Side-chain preferences of a nanobody against a Bacillota acylphosphatase

A lysine on one helix of this Bacillota acylphosphatase is the most distinctive residue of the site. It lies beside an exposed beta strand and offers a nanobody (VHH) a charged tip, a hydrocarbon stem and a backbone open to hydrogen bonding. All structures and binding effects here are computed, so experiments could tell a different story.

Target sequence: MMKRVNIEIFGRVQGVGFRYYSTQKANKLNISGWVTNRIDGSVEIDAQGEEKSIEKFIEWTKSGPSYARVDNINIKEKEIKDLENHEFNIR

Starting nanobody: QLQLVESGGGLVQAGGSMRLSCAASGFIAGFTVGWHRQAPGKQRELVAKISETNIYYDDSVKGRFTISRDNTKNTVYLQMNSLKVEDTAVYYCAAERSGPRLWSFYWGQGTQVTVSS

Numbering is sequential along each chain and follows no antibody scheme. The nanobody's CDR3 loop runs along the exposed strand, with Arg101, Trp103, Phe105 and framework Trp107 pairing backbone to backbone with target Glu77, Ile75, Ile73 and Asp71, respectively. The lysine is target Lys62. Each design mutates the running best, initially this starting nanobody, and is compared with it.

Design 1 is Glu96Gln+Phe105Pro, both in CDR3. Glu96 forms a salt bridge with target Lys62, while the Phe105 ring rests against that lysine and target Ile73. The pair is predicted to be strongly deleterious, and no reliable bound arrangement emerges. Glutamine lacks the charge, and proline lacks both the aromatic ring and the backbone NH used in strand pairing, so either could be responsible.

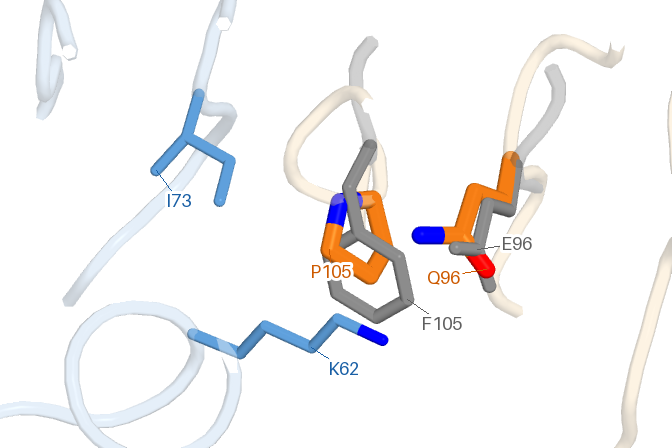
Glu96Gln+Phe105Pro overlaid on the earlier pose near target Lys62 and Ile73, with old side chains gray, new ones orange and target residues blue. Each close-up shows one of several predicted models, with close polar atoms joined by dashes; the text follows the consensus of the predictions, so the two can differ.

Design 2, Glu96Tyr+Phe105Leu, replaces the same partners of target Lys62. It too is predicted to be strongly deleterious, with the nanobody's placement uncertain. Leucine keeps a normal backbone, which suggests that the side chains themselves matter, though their effects cannot be separated.

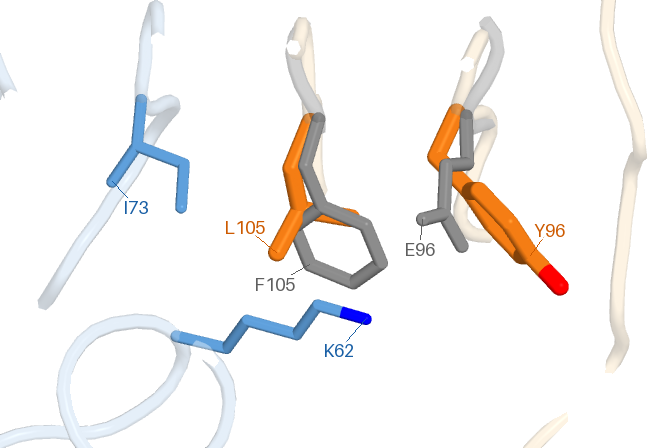
Glu96Tyr+Phe105Leu overlaid on the earlier pose beside target Lys62 and Ile73.

Design 3 is Phe105Tyr alone, adding a hydroxyl to the ring that lies against target Lys62 and Ile73. The mutation is predicted to be strongly deleterious. There is no trustworthy complex to inspect, but a plausible reason is that the hydroxyl would sit in greasy surroundings, giving up water without finding a new partner.

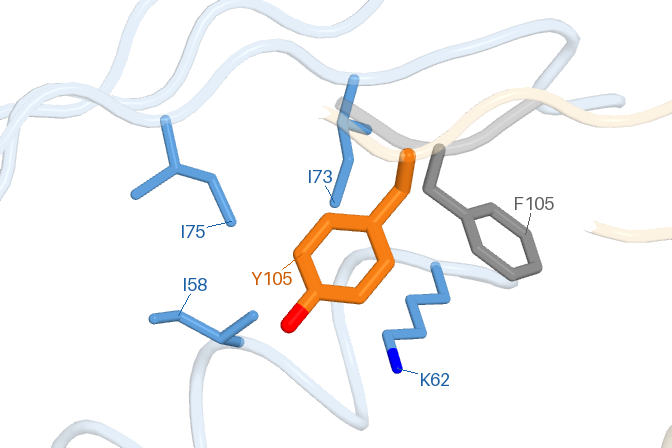
Phe105Tyr among target Ile58, Lys62, Ile73 and Ile75.

Design 4, Trp103Asn, changes the CDR3 residue whose indole touches target Lys3, Ile75 and Glu77. This is predicted to be highly deleterious, and the binding mode is unresolved. A small polar amide is probably a poor cover for the hydrophobic target Ile75.

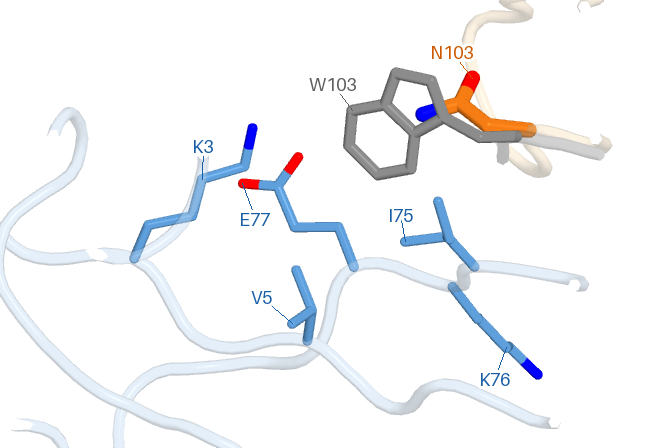
Trp103Asn with target Lys3, Val5, Ile75 and Glu77.

Design 5, Phe105Met, swaps the ring against target Lys62 and Ile73 for a flexible nonpolar chain. It is predicted to be deleterious, though less severely than tyrosine. The pose is again uncertain. Hydrophobicity alone seems insufficient, and the flat, rigid shape of phenylalanine may count as well.

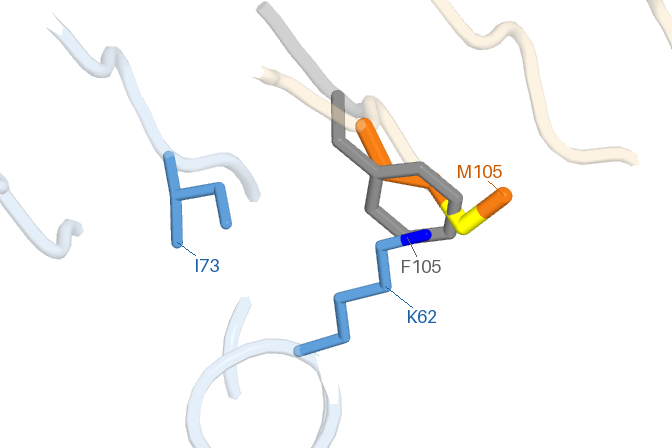
Phe105Met overlaid on the earlier pose next to target Lys62 and Ile73.

Design 6 is Leu102Thr+Ser104Asn in CDR3. Leu102 leans on target Lys76, and Ser104 hydrogen bonds to target Asn74. Together they are predicted to be beneficial, and this becomes the running best. Thr102 only grazes target Ile75 and Lys76, Asn104 keeps the bond to Asn74, and nanobody Phe105 loses its side-chain contact with target Ile73. These contacts do not explain the gain. Threonine's preference for strands might help, but neither mutation is tested alone.

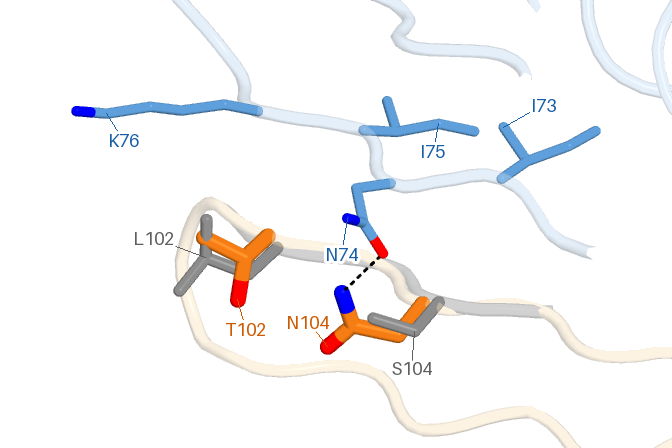
Leu102Thr+Ser104Asn along target Ile73, Asn74, Ile75 and Lys76.

Design 7 puts Phe105Tyr into this new background, where the ring touches target Lys62 and the backbone pairs with Ile73. Again it is predicted to be strongly deleterious, with no dependable pose. The neighboring changes apparently make the hydroxyl no easier to accommodate.

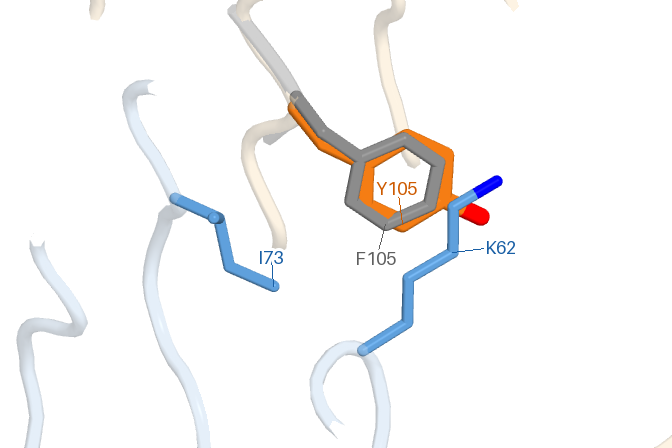
Phe105Tyr beside target Lys62 and Ile73.

Design 8 is Trp103Ile. In the running best, the tryptophan meets target Ile75 through both its side chain and a backbone hydrogen bond. The mutation is predicted to be strongly beneficial and is carried forward. Ile103 makes the same contacts, so they alone do not account for the improvement. A beta-branched hydrophobe may favor the extended backbone while still covering Ile75, which would also fit the poor showing of asparagine.

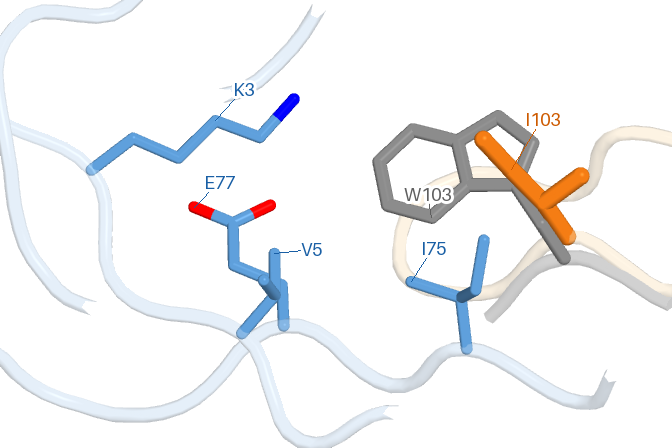
Trp103Ile with target Lys3, Val5, Ile75 and Glu77.

Design 9 is Arg101Gly in CDR3. Besides pairing backbones with target Glu77, the arginine lies against that residue and hydrogen bonds to its main chain through the side chain. Removing it is predicted to be deleterious. Gly101 retains only the backbone pairing, so the lost side-chain contacts or the added flexibility probably carry a cost in this background.

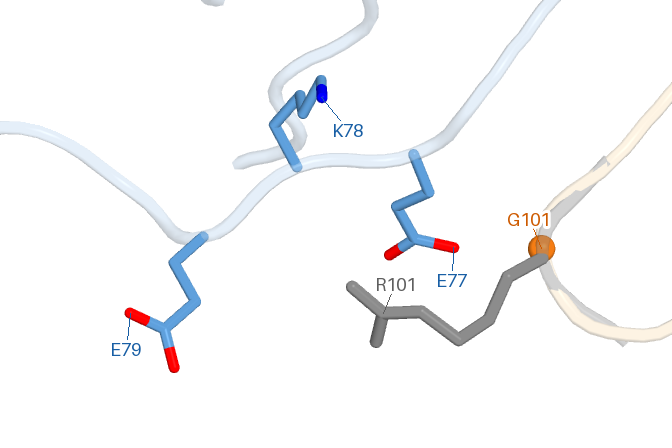
Arg101Gly near target Glu77, Lys78 and Glu79.

Design 10 tries Phe105Tyr with Ile103 in place, the phenylalanine still resting on target Lys62 and pairing with Ile73. The change is predicted to be severely deleterious, and the nanobody cannot be placed with confidence. A smaller neighbor does not rescue tyrosine, which is consistent with a polarity problem.

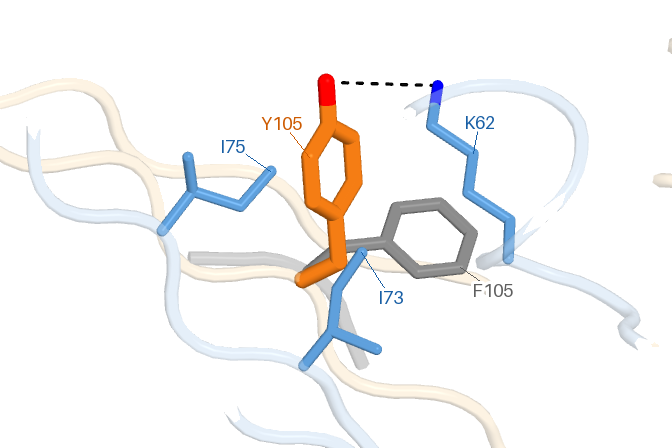
Phe105Tyr with target Lys62, Ile73 and Ile75.

Design 11, Arg101Glu, reverses the charge of the residue that lies along target Glu77 and bonds to its backbone. It is predicted to be strongly deleterious. Glu101 loses those hydrogen bonds and merely brushes target Ile75, Lys76 and Glu77. Repulsion from target Glu77, and perhaps nearby Glu79, is the likely cause.

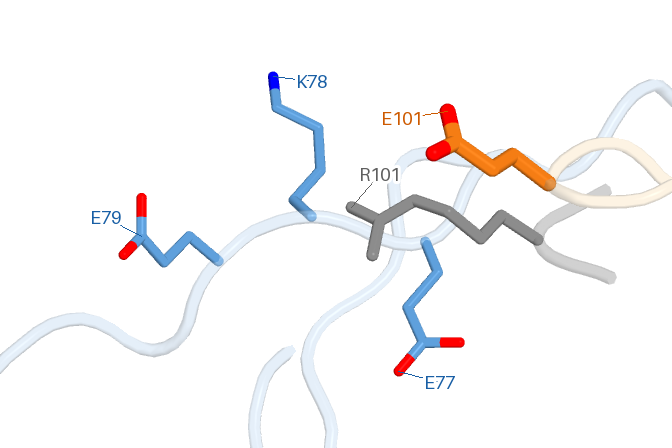
Arg101Glu near target Glu77, Lys78 and Glu79.

Design 12, Ser98Arg, changes a CDR3 serine that has no consistent contact with the target. This is predicted to be beneficial, giving a new running best. Arg98 forms a salt bridge with target Glu55 on the helix. Its length and positive charge presumably let it use an acidic group that serine cannot reach.

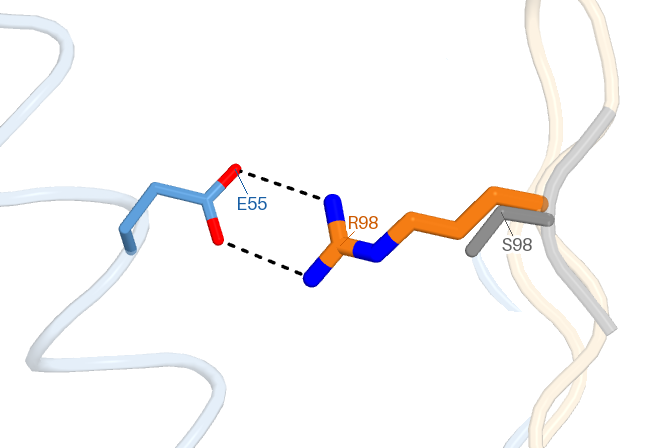
Ser98Arg and target Glu55.

Design 13 repeats Arg101Gly with Arg98 present. Here Arg101 touches target Glu77 and pairs with its backbone, but has no side-chain hydrogen bond to it. This time the mutation is predicted to be neutral, and the running best keeps arginine. Gly101 holds the backbone pairing, while nanobody Phe105 loses the packing against target Ile73 that it has regained in the running best. The arginine may matter less because it has less to lose, or because Arg98 now steadies the loop.

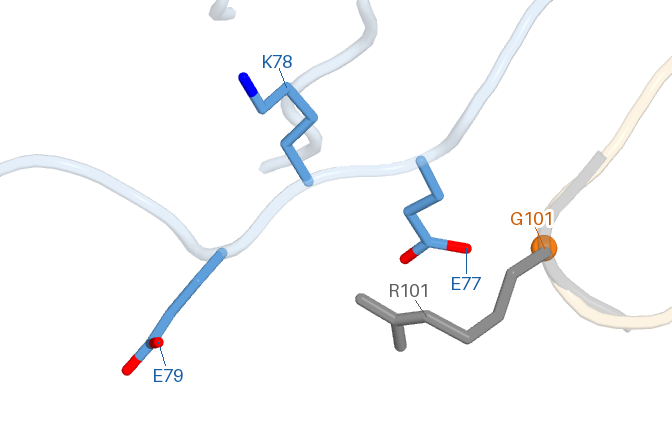
Arg101Gly beside target Glu77, Lys78 and Glu79.

Design 14, Arg98Tyr+Phe105Tyr, alters both the salt-bridge partner of target Glu55 and the ring against target Lys62 and Ile73. The combination is predicted to be strongly deleterious and yields no credible pose. Tyr105 could suffice, judging by its earlier results, although losing the charge at position 98 may contribute.

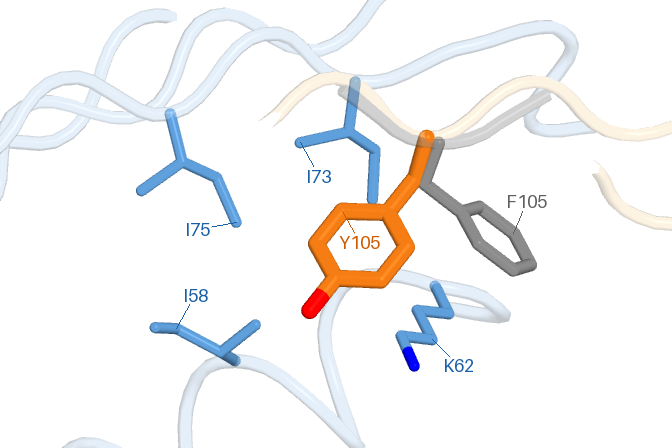
The Phe105Tyr mutation among target Ile58, Lys62, Ile73 and Ile75.

Design 15, Ile103Phe+Phe105Trp, enlarges the side chain on target Ile75 and the one on target Lys62 and Ile73. It is predicted to be deleterious. Both positions keep their contacts, and Phe103 also reaches target Ile58 and Lys62, but the bridge from nanobody Arg98 to target Glu55 disappears. The combined bulk may nudge the loop out of position. More contact does not necessarily make a better design.

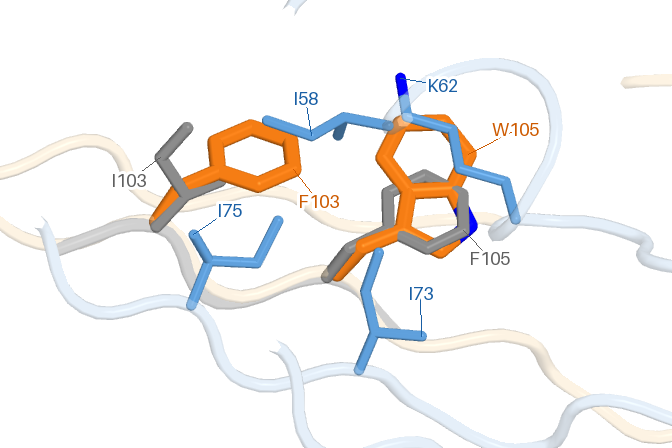
Ile103Phe+Phe105Trp with target Ile58, Lys62, Ile73 and Ile75.

Design 16, Glu96Asp, shortens the acid that pairs with target Lys62 by one methylene. The substitution is predicted to be deleterious. Asp96 still forms the salt bridge, so the contacts offer no clear explanation. Glutamate may simply reach the lysine with better geometry.

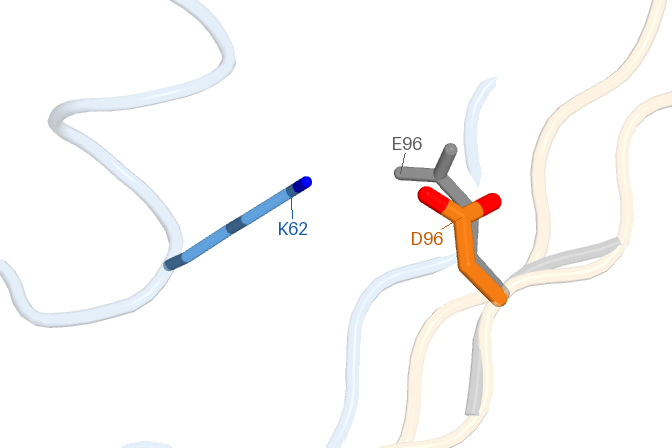
Glu96Asp and target Lys62.

Design 17 is Arg101Glu+Phe105Ile, replacing the arginine along target Glu77 and the ring on target Lys62 and Ile73. The pair is predicted to be strongly deleterious. The nanobody shifts along the target strand, so that Glu101 pairs with Ile75 and Ile105 with Asp71 while still touching Lys62. Nanobody Gln43 and Arg44 now bond to the backbone of target Ser66 and Ala68, and nanobody Lys49 bridges to target Glu59. In exchange, Arg98, Ile103 and Asn104 lose their polar links to target Glu55, Ile75 and Asn74. Charge repulsion and the missing ring could both encourage this slip in register.

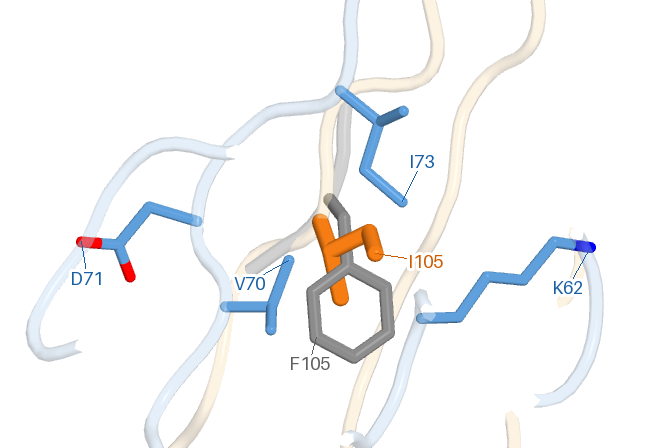
Phe105Ile near target Lys62, Val70, Asp71 and Ile73, with the old binder overlaid on the new pose.

Design 18, Arg98Trp, puts a large aromatic in place of the arginine paired with target Glu55. It is predicted to be strongly deleterious. Trp98 finds no lasting contact, and nanobody Phe105 loses its packing on target Ile73, although Trp107 gains some on target Asp71. The missing salt bridge is probably part of the cost, and the bulky indole may also disturb the loop.

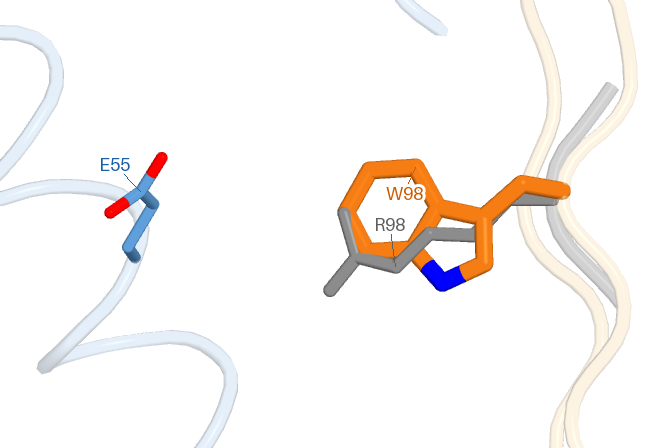
Arg98Trp and target Glu55.

The best overall is design 12, which carries Ser98Arg+Leu102Thr+Trp103Ile+Ser104Asn. Relative to the start, this set is predicted to be strongly beneficial, and its interface is modelled with confidence.

Final nanobody: QLQLVESGGGLVQAGGSMRLSCAASGFIAGFTVGWHRQAPGKQRELVAKISETNIYYDDSVKGRFTISRDNTKNTVYLQMNSLKVEDTAVYYCAAERRGPRTINFYWGQGTQVTVSS

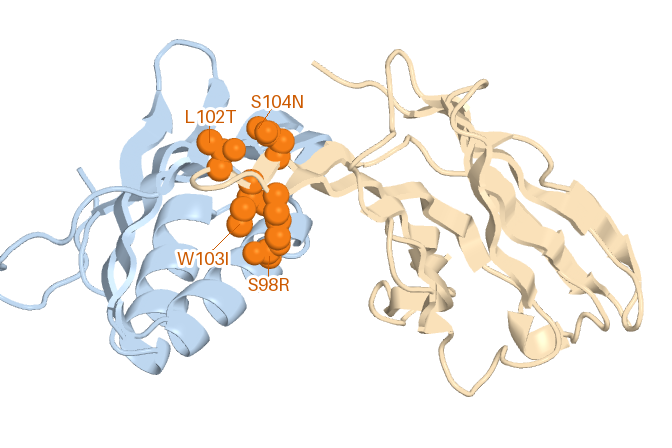
The whole final complex, with the target pale blue, the nanobody pale orange and the side chains that differ from the start as orange spheres.

The predictions favor a binder that extends the target's sheet, with positions 101, 103, 105 and 107 paired in register with target Glu77, Ile75, Ile73 and Asp71. On the hydrophobic face they prefer isoleucine at 103 against target Ile75 and phenylalanine at 105 against target Lys62 and Ile73. Toward the helix they prefer long side chains of complementary charge: glutamate at 96 for target Lys62 and arginine at 98 for target Glu55. Nanobody Thr102 and Asn104 are supported only as a pair. Arginine suits position 101, although glycine does about as well once Arg98 is present. Nanobody Gln1 and Tyr106 contact target Asn72, and Trp107 also meets target Lys62 and Val70, but their alternatives are untested.

The same predictions argue against an acid at 101, a small polar residue at 103, a shorter acid at 96, an aromatic at 98, and enlarging 103 and 105 together. Most consistently, they disfavor replacing Phe105, even with tyrosine.